Scientist: How does a small protein grip a surface where exposed aromatic rings lie among charged side chains? It has to cover the greasy patches without stranding the charges. The target is an ImmA/IrrE family metallo-endopeptidase from Kurthia, and the design is a 63-residue minibinder.

Target sequence: MEFTLNKKEEIIREIYNLAEVSQPSYKNDLHISKILDIEVVFLPFKMKVISGNGIIYMNIDVQKEHFREIFAHELCHALWHEGNQTLLKPLWKEYQEWTAETFAAHYCIPTFMLLNFDFDSYATKEHLYFDIAEKFTVSKNFAKKRIDDFLFQLEWRNKNIFDFVSSESYLNSNT

Starting binder: MSLEDFEDPESRQLLFKFADYFLDKKGELSGLTLPDEKDPDIIDEAFEKAKVAVEIYKKEKKQ

Predicted starting complex, target first:
């Protein structure tokens, strides 16, 4: 089956290509930040400082297995989440934070790299999750969520539900 | 369909996934950036379509 990357997935592939990174790691995340002209600031304690405007704020005490996850989430804010989010409706603000979490999952474990995995070769899903977590230097729970979402994405792409919705331009077009 | 129909975590996730799909089809960077002021209803339209898509998906899942 031909797999076409969406725009978010394409951007992530381009980031990795631009930085010439083939092995995801926290050292390579810092290299990526330099390539993207993003400043990374390490703070010694938790502050209400939101990443943005080309700056990532990291807690210096972050544990190794969570570094990439947190970095990626803050990278999304540094790249795209400019302006005053208090002007957004509550649902849209929640959605925007959801996109930052989704971007982090895709950045840490890119779709274009997952396409090279033989998921059926694993004896159990736990072996798969462990191997992915090791390869991409993320926590096992993070890897589980990402893989389960990827498998769900493959499932609903085959359901043709969007064909029904594409005819919906007239459903409540008085919006 | 109201936002109350999507308060449970699974339905909320489906809503966001499908809204993200419709924003991507419109050429937007999904929810990564704010919408262009020239088309202020893009997000609203995407969420209205997403609400319907979630209902269709749930019906097909039960079959």
């Amino acid at each position: 089956m031909e797999f076409t990357l969406n725009k978010k997935e394409e951007i992530i592939r381009e980031i990795y290509n631009l930085a010439e990174v083939s092995q995801p790691s926290y050292k390579n995340d810092l290299h990526i930040s330099k390539i993207l002209d993003i400043e990374v600031v390490f703070l010694p304690f938790k502050m209400k400082v939101i990443s943005g405007n080309g700056i990532i704020y990291m807690n210096i005490d972050v544990q190794k297995e969570h570094f990439r996850e947190i970095f990626a989430h803050e990278l999304c804010h540094a790249l795209w989440h400019e302006g005053n989010q208090t002007l957004l409706k509550p649902l849209w603000k929640e959605y925007q934070e959801w996109t930052a979490e989704t971007f982090a999952a895709h950045y840490c474990i890119p779709t274009f790299m997952l396409l090279n995995f033989d998921f059926d070769s694993y004896a159990t899903k736990e072996h798969l999750y462990f191997d992915i977590a090791e390869k991409f230097t993320v926590s096992k729970n993070f890897a589980k969520k990402r893989i389960d979402d990827f498998l769900f994405q493959l499932e609903w792409r085959n359901k043709n539900i969007f064909d029904f919705v594409s005819s919906e331009s007239y459903l409540n077009s008085n919006t | 369909m109201s936002l109350e129909d999507f308060e449970d975590p699974e339905s909320r996730q489906l809503l966001f996934k499908f809204a993200d799909y419709f924003l991507d089809k419109k050429g937007e960077l999904s929810g990564l950036t704010l919408p262009d002021e020239k088309d202020p209803d893009i997000i609203d339209e995407a969420f209205e379509k997403a609400k319907v898509a979630v209902e269709i998906y749930k019906k097909e899942k039960k079959q």

Colleague: Every structure and outcome here is computed rather than measured, with each change judged from a predicted interface. Each step is compared with the parent sequence, the best design so far. Swapped residues are the binder's, and the partners they touch are the target's.

Scientist: Are Leu32→Met and Tyr57→Val predicted to strengthen or weaken the complex?

Colleague: Weaken it. In the binder's loop, Met32 keeps leucine's contacts with the target's Lys8, Trp80, His81 and Phe103. In the third helix, Val57 still touches Trp156 but loses Phe152 and Ile161. The shorter reach is a plausible cause, though the swaps came together.

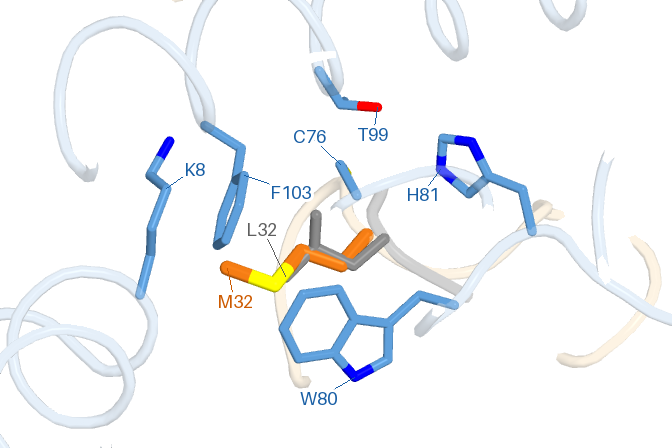
Leu32→Met near Lys8, Trp80, His81 and Phe103, with the old side chain gray, the new one orange and target residues blue. In every panel, a dashed line is a polar contact in that particular model; the text goes by what most predictions agree on, which may be fewer bonds.

Scientist: How do Glu28→Asp and Gly31→Trp look for binding?

Colleague: Unremarkable, with predicted binding about unchanged. Neither acid at loop position 28 has a steady partner. Gly31 made backbone hydrogen bonds to Tyr95 and Thr99; tryptophan bonds to His81 instead and lies against Lys8, Ile11, Trp80, Thr99 and Phe103. There is room for bulk, but no net benefit here.

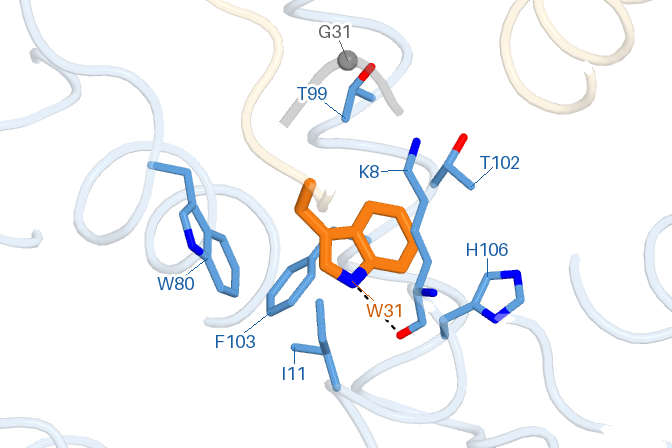
Gly31→Trp near Lys8, Ile11, Trp80 and Phe103, with the old binder overlaid on the new pose.

Scientist: Do Leu15→Ile and Asp24→Glu weaken binding?

Colleague: Yes, in the prediction. Both sit in the second helix, where position 15 has no steady target contact either way. Glu24 keeps aspartate's hydrogen bond to the Lys7 backbone and adds one to Asn6, although its own backbone no longer bonds to Lys7. The contacts don't clearly explain the decline.

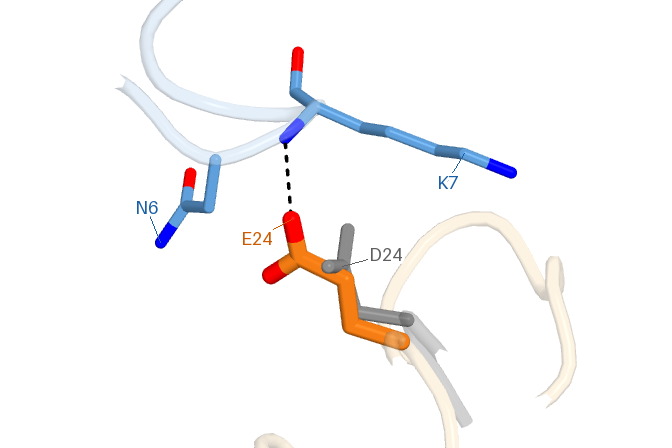
Asp24→Glu beside the target's Asn6 and Lys7.

Scientist: Would Phe16→Met with Val52→Arg be a gain or a loss?

Colleague: Neither, as modelled. Phe16, in the second helix, nestles among Leu91, Glu94, Tyr95 and Trp98, and methionine gives up Leu91. Arg52, in the third helix, reaches Leu171 and Asn174, where valine had no steady partner. The changes might offset each other.

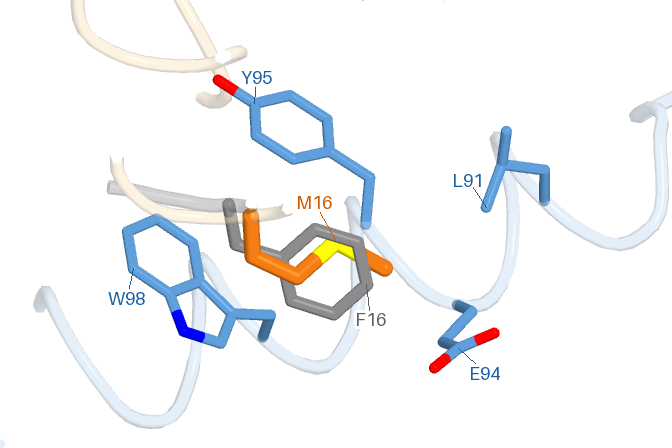
Phe16→Met among Leu91, Glu94, Tyr95 and Trp98.

Scientist: Are Leu29→Asp and Phe47→Leu gain-of-affinity substitutions?

Colleague: No, they reduce predicted affinity. Leu29, in the loop, rested against Lys7, which aspartate only grazes despite its opposite charge. Phe47, in the third helix, spanned Leu91, Trp92 and Tyr95, while leucine retains just Leu91. Either loss of nonpolar cover could matter.

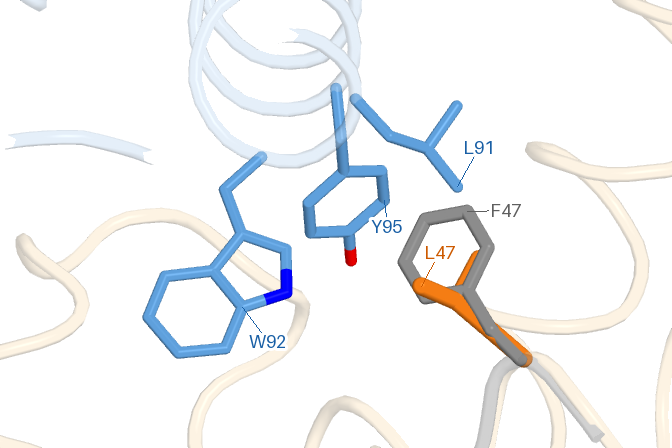
Phe47→Leu beside Leu91, Trp92 and Tyr95.

Scientist: Do Phe16→Tyr and Phe18→Met strengthen or weaken the complex?

Colleague: They are expected to weaken it. Tyr16 preserves the ring's packing and adds a hydrogen bond to Glu94. Phe18, also in the second helix, lay against Trp156 and Phe162, and methionine loses Trp156. I suspect that missing aromatic contact, but the pair doesn't isolate it.

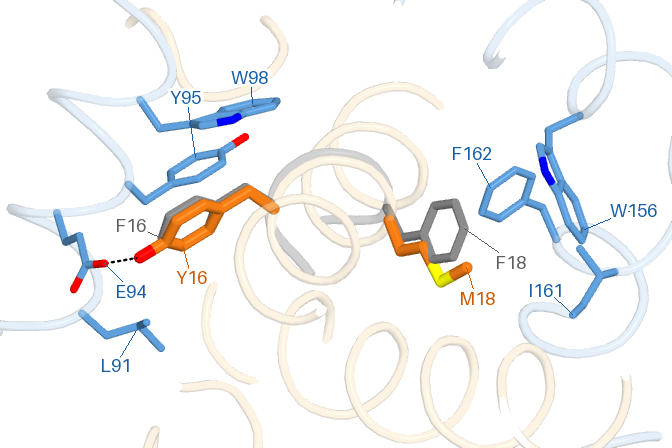
Phe16→Tyr and Phe18→Met with Glu94, Tyr95, Trp98, Trp156 and Phe162.

Scientist: How do Gln13→Leu and Leu14→Gln look?

Colleague: Poor; computed binding deteriorates. These second-helix neighbors exchange polar and greasy character. Position 13 trades its hydrogen bond to Trp98 for packing, and position 14 pulls almost clear of Phe152. The original arrangement seems better matched, with an amide for tryptophan's polar edge and leucine for the nonpolar ring.

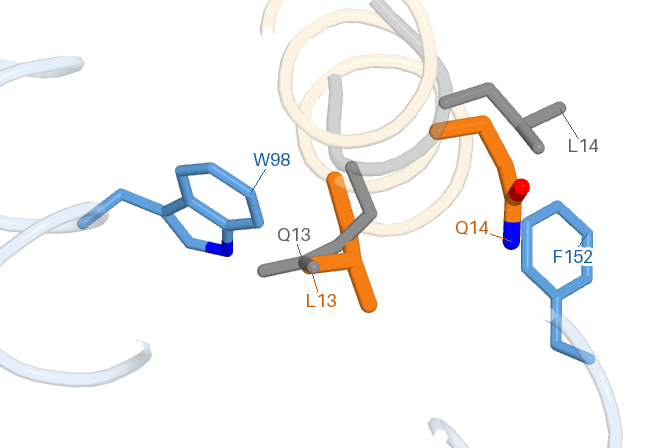
Gln13→Leu and Leu14→Gln beside Trp98 and Phe152.

Scientist: Do Phe18→Trp and Glu28→Asp weaken binding?

Colleague: Yes, sharply, according to the prediction. The complex has no reliable arrangement, so I can't describe new contacts. Asp28 was tolerated earlier, which points toward Trp18. Its larger ring may not fit where phenylalanine meets Trp156 and Phe162.

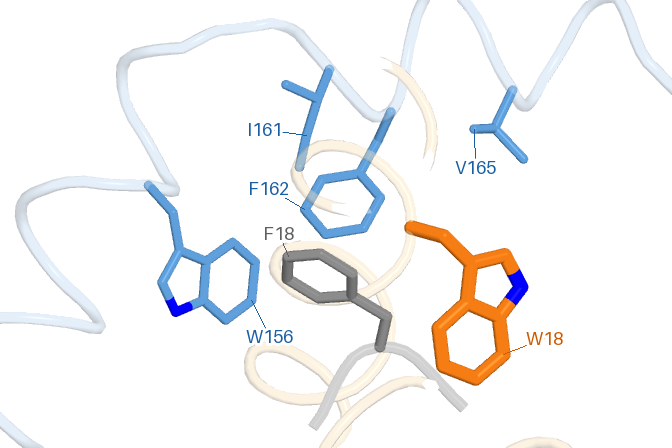
Phe18→Trp near Trp156, Ile161, Phe162 and Val165, with the variant overlaid on the earlier design's pose.

Scientist: Would Asp24→Glu with Val52→Phe be a gain or a loss?

Colleague: Neither one, by the prediction. Glu24 still bonds to the Lys7 backbone but leaves Asn6, and Phe52 merely brushes Ser169. Glutamate is tolerated in this pairing, so it can't simply be blamed for the decline alongside Ile15.

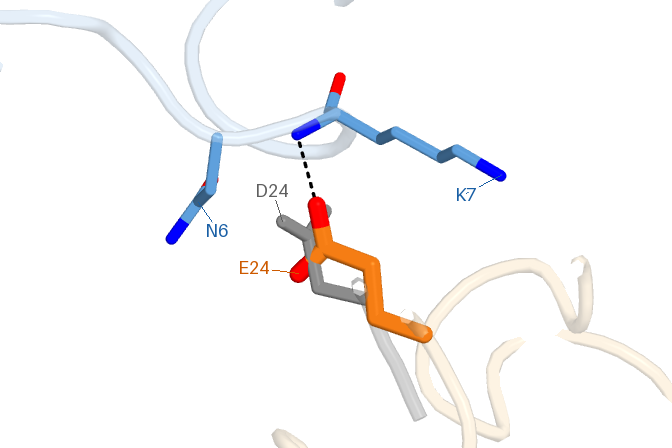
Asp24→Glu next to Asn6 and Lys7.

Scientist: Are Phe18→Tyr and Phe47→Leu gain-of-affinity substitutions?

Colleague: No, modelled affinity falls. Tyr18 keeps Trp156 but loses Phe162, and Leu47 again lets go of Trp92 and Tyr95. Both designs containing Leu47 fare worse, suggesting that this patch prefers a ring, though another swap accompanies it each time.

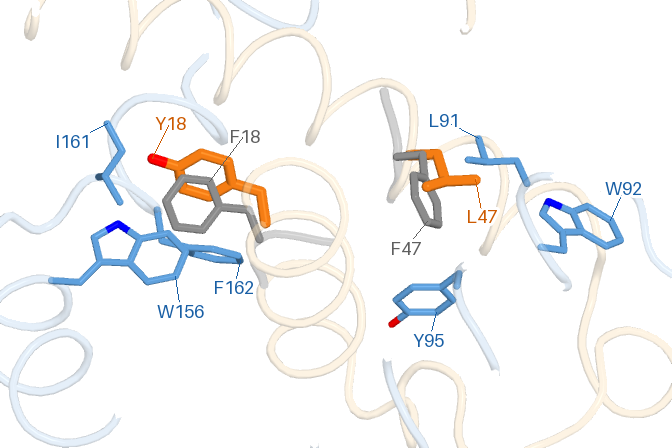
Phe18→Tyr and Phe47→Leu with Leu91, Trp92, Tyr95, Trp156 and Phe162.

Scientist: Do Leu14→Ile and Phe16→Asn strengthen or weaken the complex?

Colleague: They weaken the predicted complex greatly, leaving no trustworthy pose. Small, polar asparagine is probably a poor substitute for the ring between Leu91, Tyr95 and Trp98. Isoleucine, branched near the backbone, could also disturb the helix or the contact with Phe152.

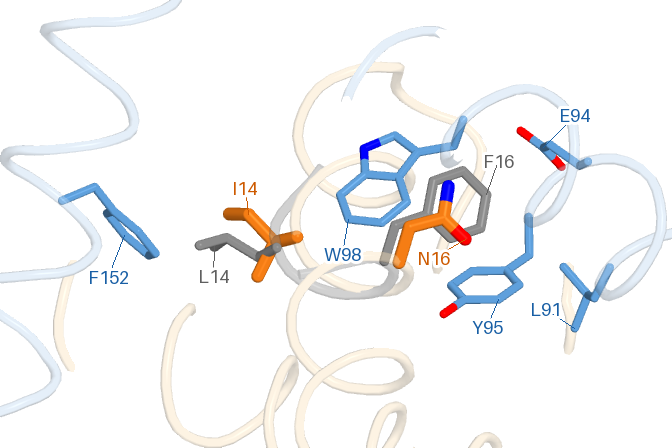
Phe16→Asn and Leu14→Ile with Leu91, Tyr95, Trp98 and Phe152.

Scientist: How do Gln13→Asn and Ile43→Leu look?

Colleague: Promising: predicted binding improves, and both enter the parent sequence. Asn13 maintains the hydrogen bond to Trp98. In the third helix, Ile43 touched Trp92, and leucine reaches Tyr95 as well. The binder's Asp44 gains a salt bridge to Lys89 and a hydrogen bond to Trp92. Better seating of this helix may be responsible, although those Asp44 bonds also appeared in a weaker design.

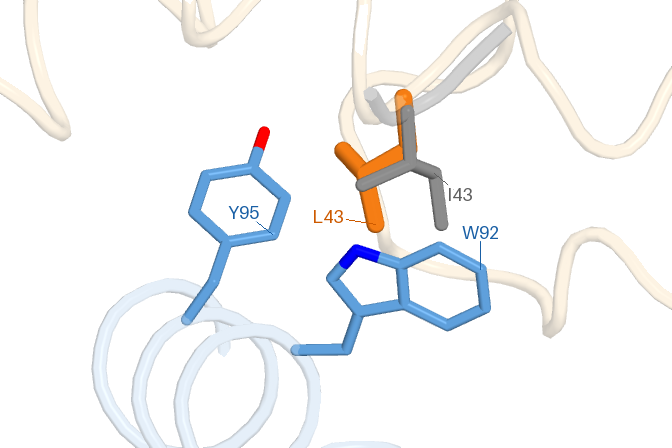
Ile43→Leu beside Trp92 and Tyr95.

Scientist: Do Lys17→Gln and Asp39→Ile weaken binding?

Colleague: No, predicted binding looks unaffected. In the second helix, Gln17 keeps lysine's packing against Trp98 and Phe152, replacing the Asp149 salt bridge with hydrogen bonds to Asp149 and Gln153. Loop position 39 goes from no steady contact to skimming Trp92. A neutral polar group seems adequate at 17.

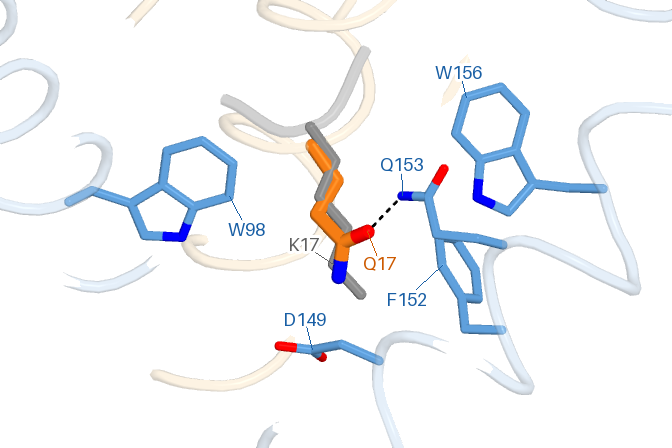
Lys17→Gln among Trp98, Asp149, Phe152 and Gln153.

Scientist: Would Leu3→Lys with Phe18→Thr be a gain or a loss?

Colleague: A large predicted loss. Leu3, in the first helix, touched Leu91, and Phe18 in this parent sequence lies against Phe152 and Phe162. Neither replacement finds a steady partner, and the binder's Leu14 and Lys17 also lose Phe152. That suggests a wider loosening of the nonpolar interface.

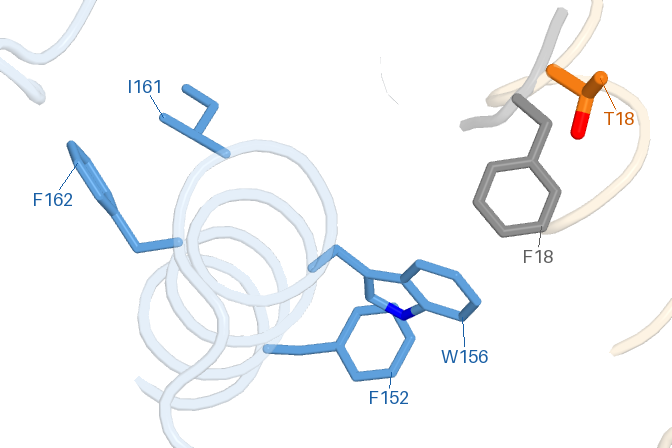
Phe18→Thr near Phe152, Trp156, Ile161 and Phe162.

Scientist: Are Phe18→Asp and Ile56→Val gain-of-affinity substitutions?

Colleague: No, computed affinity drops steeply, and the pose is uncertain. Aspartate would put a charge among aromatic rings, where shedding water is costly. Valine shortens a third-helix side chain that touched Ile161 and Phe164. Every replacement of Phe18 has accompanied a decline, so I suspect it more.

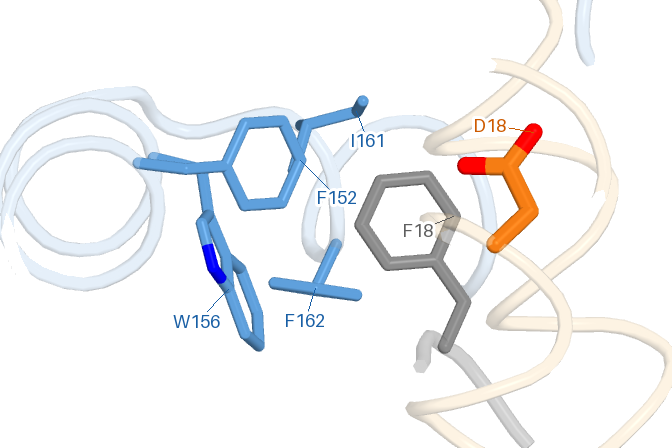
Phe18→Asp near Phe152, Trp156 and Phe162, with the variant overlaid on the earlier design's pose.

Scientist: Do Asp44→Glu and Lys59→Leu strengthen or weaken the complex?

Colleague: They do neither, as computed. Both lie in the third helix. Glu44 preserves the Lys89 salt bridge but loses the packing and hydrogen bond with Trp92, while position 59 gives up a glancing contact with Asn174. Those particular contacts appear dispensable.

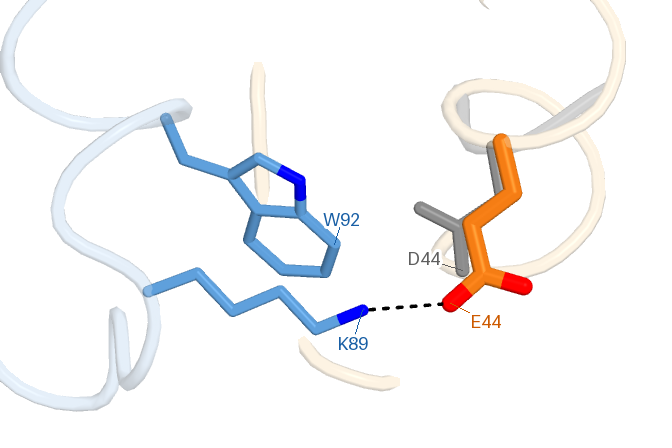
Asp44→Glu beside Lys89 and Trp92.

Scientist: How do Gly31→Met and Leu34→Phe look?

Colleague: Promising, with better predicted binding, so both join the parent sequence. The pose shifts. Gly31 had only faint contacts, whereas methionine packs against Lys8, Cys76 and Trp80 and bonds through its backbone to His81. Leu34 touched Leu88 and Gln96; phenylalanine spreads across His81, Gly83, Asn84, Gln85 and Leu88. Together they may anchor the loop more firmly, even though the binder's Leu32 loses Phe103.

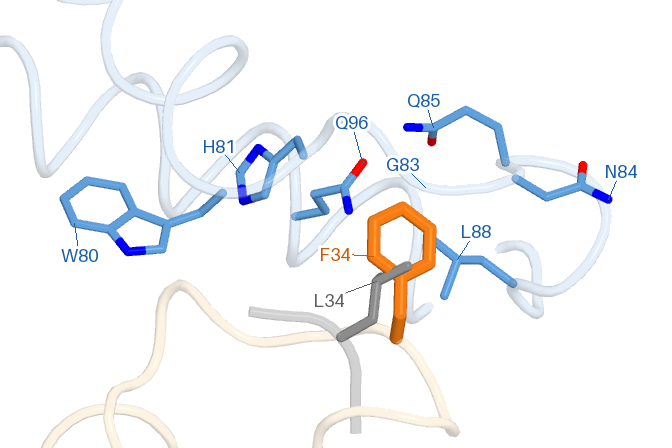
Leu34→Phe among His81, Gly83, Asn84, Gln85 and Leu88.

Scientist: Do Glu28→Arg and Ala53→Leu weaken binding?

Colleague: No, they strengthen predicted binding, and both are carried forward. Arg28 only grazes Lys7, as glutamate did. Leu53, in the third helix, loses alanine's contact with Phe162 and finds no steady replacement. Elsewhere the binder's Pro35 gains Trp92, while its Pro40 and Phe47 lose it. The contacts don't account for this improvement.

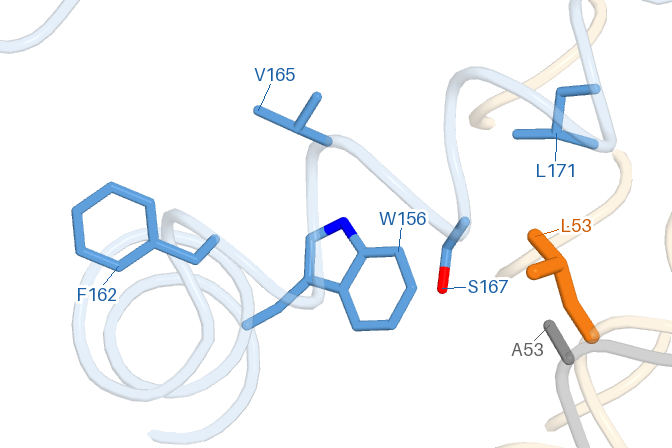
Ala53→Leu near Trp156, Phe162, Val165 and Leu171.

Scientist: Would Phe16→Met with Phe34→Leu be a gain or a loss?

Colleague: A heavy loss in the prediction. Met16 again gives up Leu91. Leu34 abandons the stretch from His81 to Leu88 and scarcely reaches Trp92 and Gln96. Met16 was tolerated before, which suggests that this loop arrangement relies on Phe34, though the earlier design had a different background.

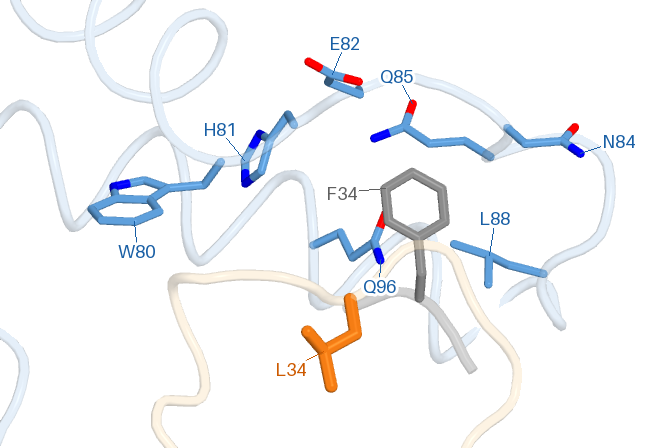
Phe34→Leu near His81, Asn84, Gln85, Leu88 and Gln96.

Scientist: Which design is best overall?

Colleague: The one combining Gln13→Asn, Ile43→Leu, Gly31→Met, Leu34→Phe, Glu28→Arg and Ala53→Leu. Its predicted binding is far better than the start's, and its modelled interface is confident.

Final binder: MSLEDFEDPESRNLLFKFADYFLDKKGRLSMLTFPDEKDPDILDEAFEKAKVLVEIYKKEKKQ

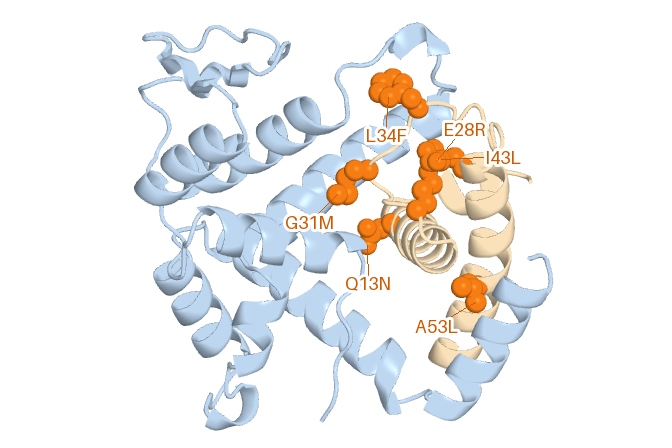
The final complex, with the target pale blue, the binder pale orange and side chains that differ from the start as orange spheres.

Scientist: What does this target want from a binder?

Colleague: The predictions favor nonpolar cover for its exposed rings, although paired swaps leave individual credit uncertain. On the binder's second helix, that means Leu14 and Phe18 against Phe152, with Phe18 also meeting Trp156, and a large, mostly nonpolar residue at 16 between Leu91 and Trp98. On the third, it means Leu43 and Phe47 over Tyr95. In the loop, they favor Met31 beside Trp80 and Phe34 along His81 to Leu88.

Polar positions look more forgiving: an amide at 13 for Trp98, lysine or glutamine at 17 for Asp149, and an acid at 44 for Lys89. The predictions argue against replacing Phe18, even with another aromatic, putting a small polar residue at 16, or trimming the rings at 47 and, once the loop has shifted, 34.